# Changing a nanobody against a winged helix-turn-helix protein

The target is a winged helix-turn-helix domain-containing protein from Alphaproteobacteria.

Target sequence: MTRRFVIEPEGLPDLPGMMLATLDALREIGGSASIHELDEKVIEMEGVTEAEQAHEIPGSAGRIKVAYYLSWARTYLKRGGALENSARGI

Starting nanobody, numbered sequentially along the chain: QVQLVESGGGLVQAGGSLRLSCAASGAISRFLAMTWFRQAPGKEREFVAAVRWSNGSTTYLPSVKGRFTISRDNAKNTVYLQMSSLKPEDTAVYYCGGLPPPRPDNRDGNIYWGQGTQVTVSS

Folding the sequences together gives this model.
């Protein structure tokens, strides 16, 4: 299985790919998880490199790019009705 | 303001095919991606497929990959979901949506939704 997204220094990552990876990670954990557990699982399952994890959002004091866009992937899934915010994180 | 109208749903036998259409009015090119979600009775909506507006690349729910094809027609401002090898488990209301691009100063990523079109697959 090829990677569903990559995090580059510039540009927007593949957000639909990130959404699907998030759903798969949640399934692997067993259906509920904290935000931290879910993000770690996505990073592990997709093979996100240390270099990718180090990229930051320009003009945003220390905001990590991969975490920022994983947050948006969760937002799209919640707005689409595919995730519930019934516990902390999910 | 963008309006989305789904069509093409209906009743079909297992193994059959349907093509769903999502016609948009307004600036569909403003979206990051167009997407299909579905909701079966008593279940939460689930992501089905997306097509990225900028480059046309696609993402599919694994259970539909190989059976469903999402596509776009820029000239008609329309997104399609071609469904084949349909199973009773595909029975749901199918919703077309537009994913707005992320904005650093606005976290409310409101998805623009159509009204939905019913797909029923009988065994």
């Amino acid at each position: 299985m090829t990677r569903r997204f990559v995090i580059e220094p510039e540009g927007l990552p593949d957000l639909p790919g990130m959404m699907l990876a998030t759903l798969d990670a949640l399934r692997e954990i067993g259906g509920s998880a904290s935000i931290h557990e879910l993000d770690e699982k996505v990073i592990e399952m997709e093979g996100v490199t240390e270099a990718e994890q180090a990229h930051e959002i320009p003009g945003s004091a220390g905001r990590i790019k991969v975490a920022y866009y994983l947050s948006w992937a969760r937002t799209y899934l919640k707005r689409g009705g595919a995730l519930e915010n019934s516990a902390r994180g999910i | 303001q963008v309006q989305l109208v789904e069509s093409g749903g209906g009743l079909v036998q297992a193994g059959g095919s349907l093509r769903l259409s999502c016609a948009a009015s307004g600036a569909i090119s403003r979206f990051l991606a167009m997407t299909w979600f579905r909701q079966a009775p008593g279940k939460e909506r689930e992501f089905v497929a997306a097509v990225r507006w900028s480059n046309g690349s696609t993402t599919y729910l694994p259970s539909v990959k190989g059976r469903f094809t999402i596509s776009r027609d820029n000239a008609k401002n329309t997104v399609y979901l071609q469904m084949s090898s349909l199973k009773p488990e595909d029975t749901a209301v199918y919703y077309c949506g537009g994913l707005p691009p992320p904005r650093p100063d606005n976290r409310d990523g409101n998805i623009y939704w159509g009204q939905g079109t019913q797909v029923t697959v009988s065994s």

Nothing here is measured; every structure and every effect on binding is a prediction.

## Binder positions 32, 52 and 102

Round 1 combines L32G in CDR1 with R52V in CDR2, and the binder is predicted to bind far worse. Originally, L32 rests against target L15 and R52 against target D14. Both contacting side chains shrink, and the variant cannot be placed reliably on the target, so its contacts are unknown.

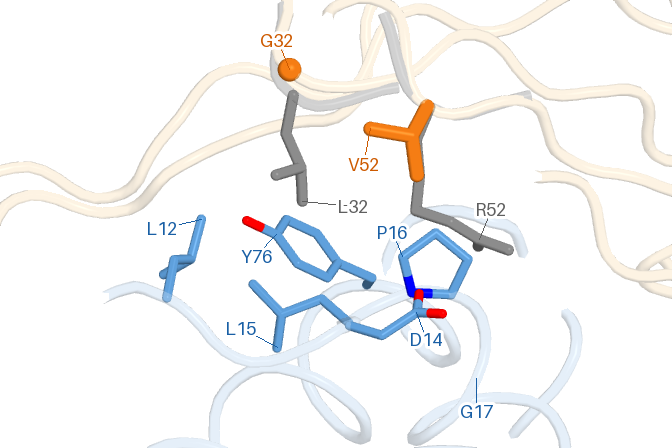
L32G and R52V laid onto the earlier pose near target D14, L15 and P16, with old side chains gray, new ones orange and target residues blue. Dashes in these pictures mark polar contacts in a single prediction; the text follows the consensus of the predictions, so the two can differ.

Should T59A and P102F be made, in round 2, recognition is expected to deteriorate sharply. T59 in CDR2 meets target P16 and L20, while P102 in CDR3 nestles among target L12, L15, Y69 and W72. The variant's position is uncertain. Phenylalanine may crowd that pocket, but alanine also removes contact surface.

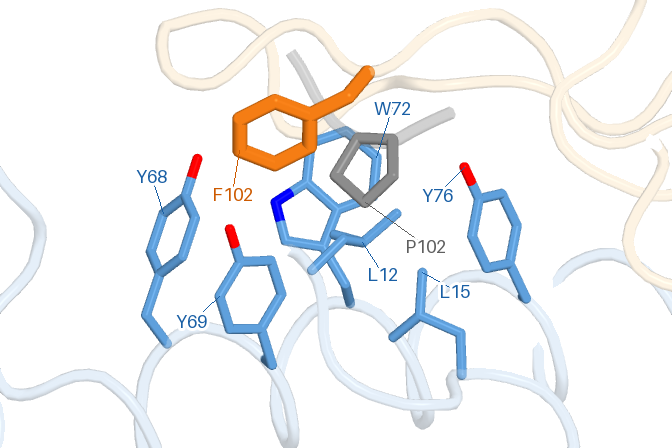
P102F among target L12, L15, Y69 and W72.

In round 3, P102G with N106D is predicted to leave a poorer binder, again without a dependable pose. Glycine gives up proline's nonpolar ring and backbone restraint, a plausible cost. N106 only brushes target W72, though its new charge could also matter.

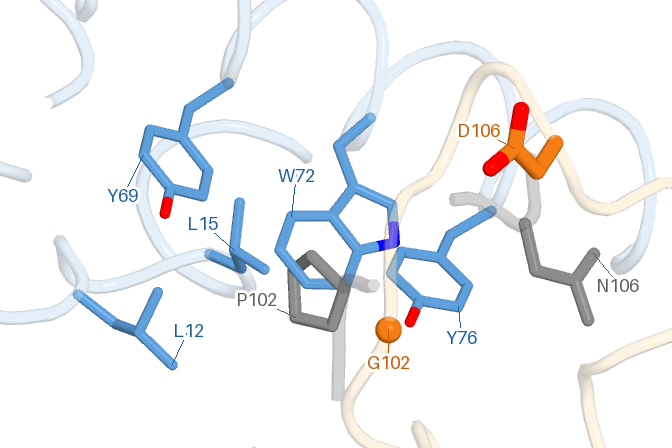
P102G and N106D near target L12, Y69 and W72.

Round 4 tests L32S alone, and its predicted affinity comes out behind the working design, which is still the starting sequence. No clear pose emerges, but small, polar serine probably cannot replace leucine's hydrophobic contact with target L15.

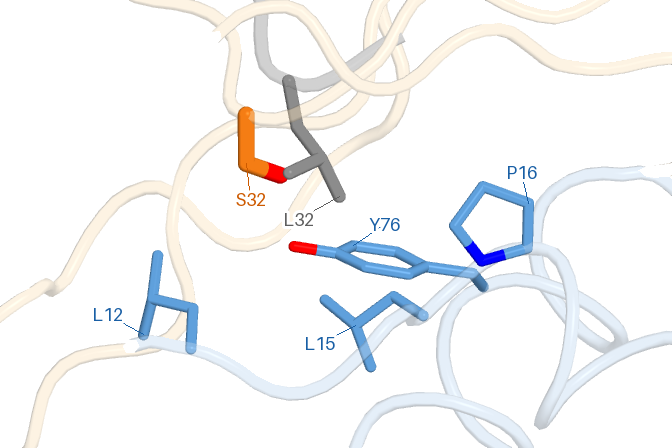
L32S beside target L12, L15 and P16.

Given A33I and R52K in round 5, the binder is expected to bind much worse. A33 in CDR1 grazes target P16, where isoleucine may not fit. Lysine keeps the positive charge near target D14 but lacks arginine's flat tip. With the pose unresolved, neither explanation can be checked.

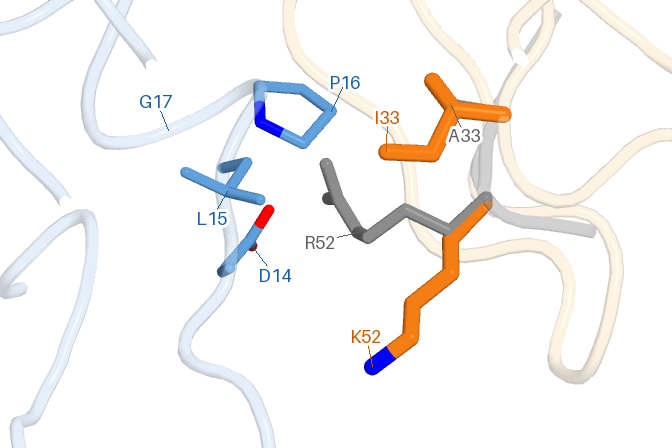
A33I and R52K laid onto the earlier pose near target D14 and P16.

## CDR3 beside target W72 and Y76

Should L99S and N110Q be made, in round 6, predicted recognition falls steeply. L99 lies against target Y76, whereas N110 hardly reaches target R79. Serine removes a nonpolar partner for the tyrosine ring, though the variant yields no trustworthy pose to confirm this cause.

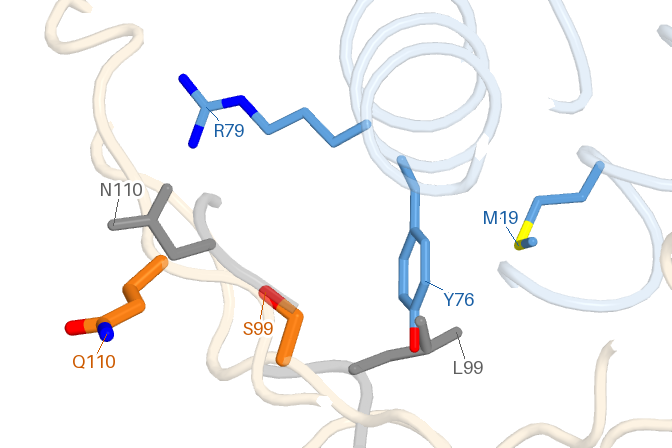
L99S and N110Q near target M19, Y76 and R79.

In round 7, L99Q alone is predicted to make a far poorer binder, with no settled pose. Glutamine is roughly leucine's size but polar, suggesting that the surface at target Y76 needs a hydrophobic partner.

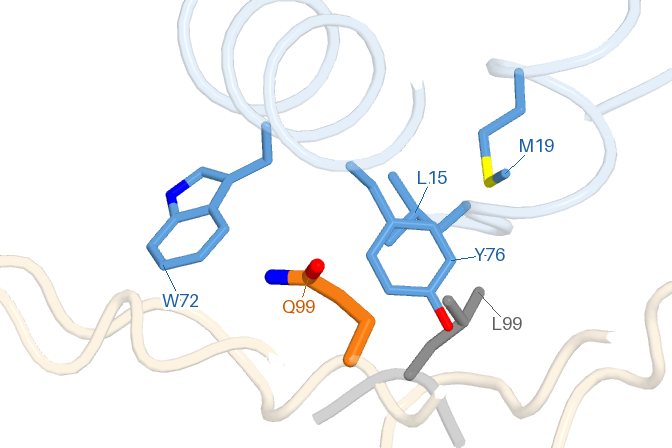
L99Q near target M19, W72 and Y76.

Round 8 pairs R52F with L99R, and predicted affinity comes out far behind. The placement is again unreliable. A charge at binder position 99 would oppose the preference just inferred, but the arginine beside target D14 is lost too.

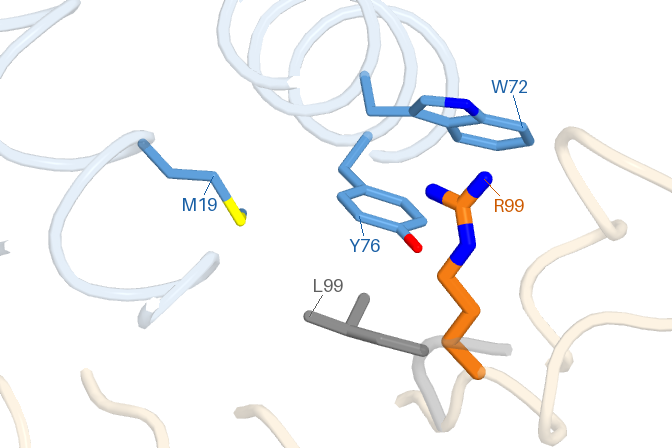
L99R laid onto the earlier pose near target M19, W72 and Y76.

With P102F and G109D in round 9, the binder is expected to bind far worse, and its pose remains undetermined. G109 skims target W72, Y76 and R79, so aspartate adds bulk and charge close to the interface. Both P102F variants fare badly, consistent with crowding, although neither isolates it.

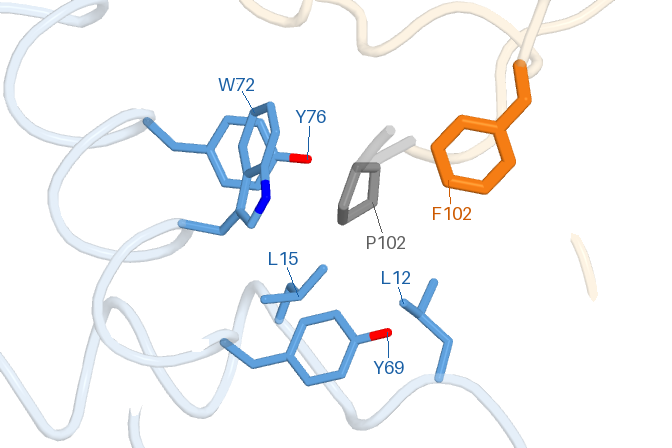
P102F laid onto the earlier pose among target L12, L15, Y69 and W72.

## The target's L12–P16 stretch and W72–R79 helix

Should L32Y be made, in round 10, recognition is expected to improve. Where leucine meets only target L15, tyrosine covers L12, L15 and P16 and hydrogen-bonds to the backbone of P13 and L15. Its ring and hydroxyl appear to suit a patch of nonpolar side chains and exposed backbone. Backbone hydrogen bonds also appear from binder P102 to target Y68 and W72, and from binder R107 to target R79. This variant becomes the working design.

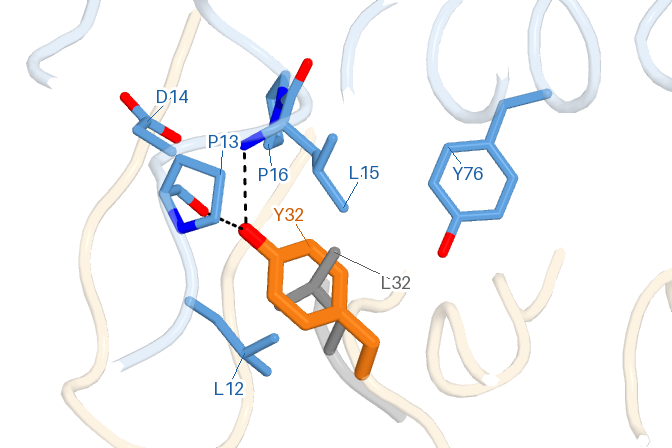
L32Y beside target L12, P13, L15 and P16.

In round 11, T59W with I111W is predicted to give a better binder. W59 keeps target P16 and trades L20 for D14. In CDR3, W111 retains isoleucine's contacts with target Y76 and R79 and adds W72 and T75. Binder W113 gains target R79, while binder P100 stops packing against target Y76. The broad rings plausibly cover more surface, though their contributions cannot be separated. Both enter the working design.

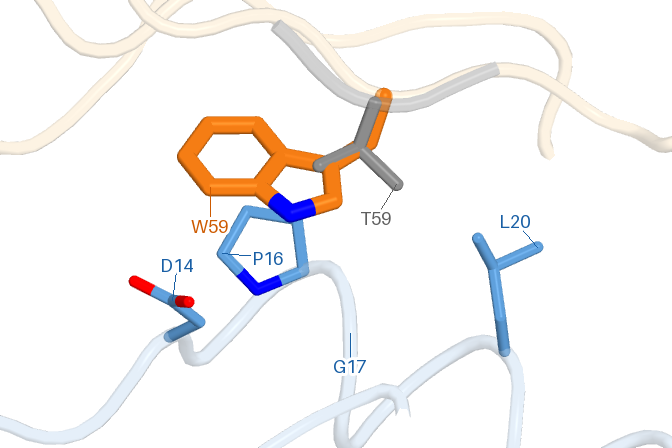
T59W near target D14, P16 and L20.

Round 12 brings Y32D and N106E, and predicted affinity comes out behind. Aspartate merely grazes target L12, losing tyrosine's packing and backbone bonding, while E106 stays as marginal to target W72 as asparagine was. Binder R52 gains a hydrogen bond to the backbone of target P13, but the missing ring probably outweighs it.

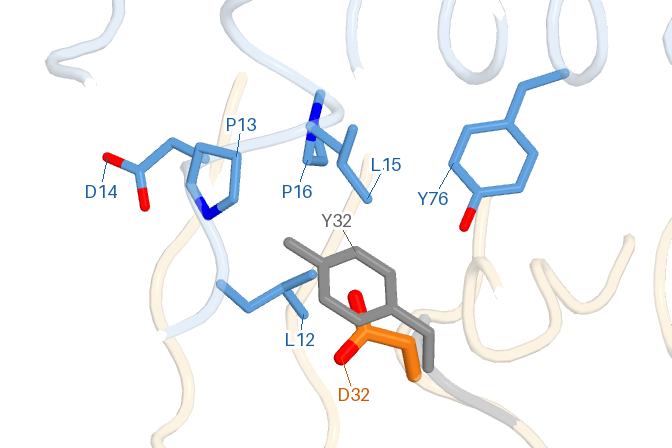
Y32D near target L12, L15 and P16.

## CDR3 and the neighboring loops

Given G109P in round 13, the binder is predicted to bind far worse. Glycine only brushes target R79 in the working design; proline presses against target W72, and binder R103 gains a backbone hydrogen bond to target Y68. However, binder P102 loses its bonds to target Y68 and W72, and binder R107 its bond to target S71. Proline's restricted backbone probably reshapes the loop, so a new contact can cost more than it brings.

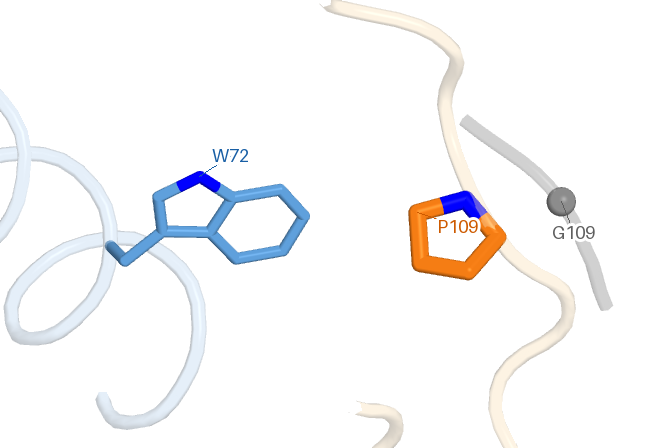
G109P beside target W72.

Should R52D and G109S be made, in round 14, predicted recognition deteriorates greatly. The replaced residues only skim target L12 and R79, respectively, and the variant has no credible pose, so contacts explain little. Charge reversal near target D14 or the loss of glycine's flexibility could be responsible.

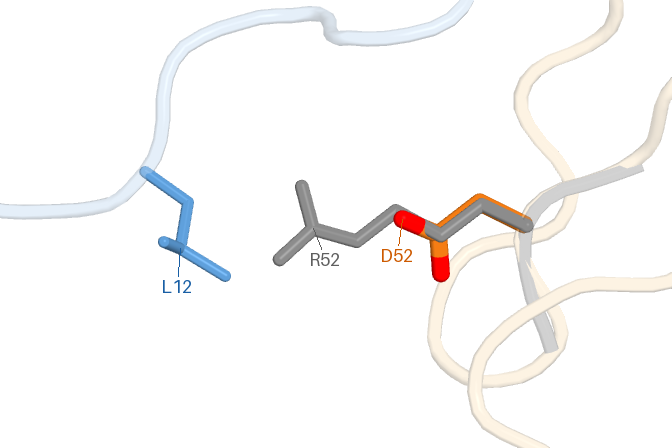
R52D laid onto the earlier pose near target L12.

In round 15, Y32F with L99A is predicted to leave a much poorer binder. F32 keeps target L15 and P16 and reaches Y76, but loses L12 and, lacking a hydroxyl, the backbone bond. A99 still meets target Y76, with a smaller side chain. Binder A33 gains target P16, and binder W59 gains target G17 and a bond to the backbone of target R4. Yet binder P102 and R107 lose the same bonds as in round 13. Either change could drive this rearrangement.

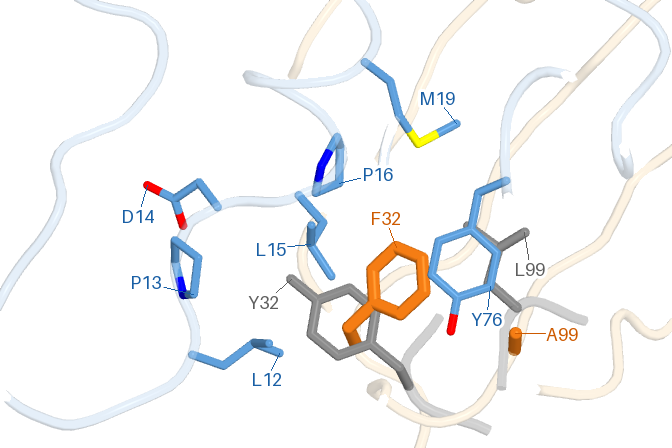
Y32F and L99A near target L15, P16 and Y76.

Round 16 tests W111L, whose predicted affinity comes out behind. Leucine holds target Y76 and R79 but gives up W72 and T75. Binder P102 loses its bond to target Y68, and binder W113 its packing against target R79. New contacts from binder W59, L99 and P100 to target G17, M19 and Y76, respectively, apparently fail to compensate. This single change supports a role for tryptophan's breadth.

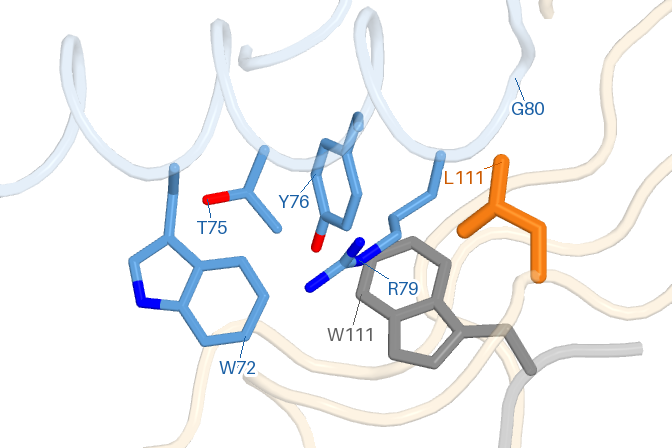
W111L beside target W72, T75, Y76 and R79.

With W53V and P101F in round 17, the binder is predicted to bind better. Neither residue at CDR2 position 53 contacts the target steadily. In CDR3, F101 grazes target W72 and Y76 as proline does, now brushing L12 too, and binder P100 packs against target Y76 again. These small differences do not clearly explain the gain. Both changes are kept.

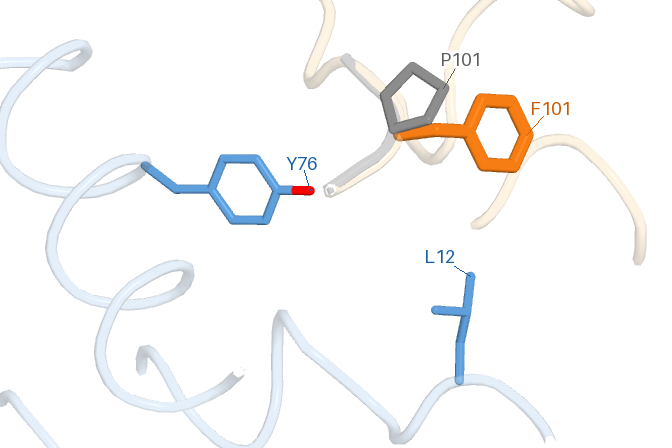
P101F near target L12 and Y76.

## The interface as a whole

The best design carries L32Y, W53V, T59W, P101F and I111W. It is predicted to bind far better than the start, with a confidently modelled interface.

Final sequence: QVQLVESGGGLVQAGGSLRLSCAASGAISRFYAMTWFRQAPGKEREFVAAVRVSNGSTWYLPSVKGRFTISRDNAKNTVYLQMSSLKPEDTAVYYCGGLPFPRPDNRDGNWYWGQGTQVTVSS

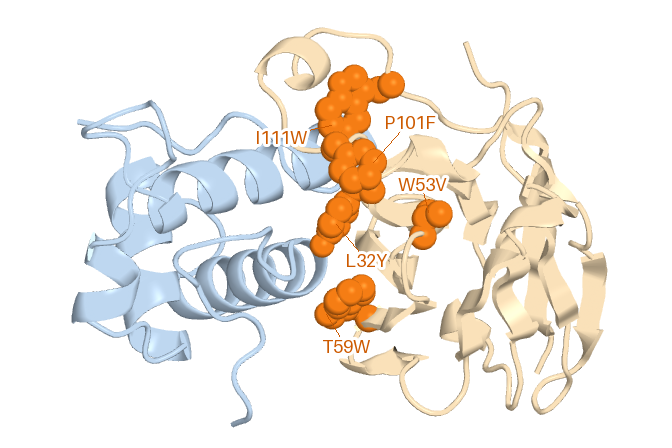
The final complex, with the target pale blue, the binder pale orange and side chains that differ from the start as orange spheres.

The predictions favor broad aromatic side chains on two target patches. Against target L12–P16, binder position 32 does best with tyrosine, offering both a ring and a hydrogen bond. Against target W72, T75, Y76 and R79, position 111 prefers tryptophan to leucine. W59, over target D14, P16 and L20 in the final model, is compatible but never tested alone, like V53 and F101.

Between the patches, the predictions favor hydrophobic L99 against target Y76, compact P102 in its pocket, and flexible G109, which may preserve the hydrogen bonds of binder P102 and R107. Binder framework residues F37, R45, F47 and W113, all unvaried, complete the interface around target M19, L20 and R79–A82.

They disfavor small or acidic residues at binder position 32, polar residues at 99 and proline at 109. Replacing R52 or P102 also looks risky, although every such variant carries a second change.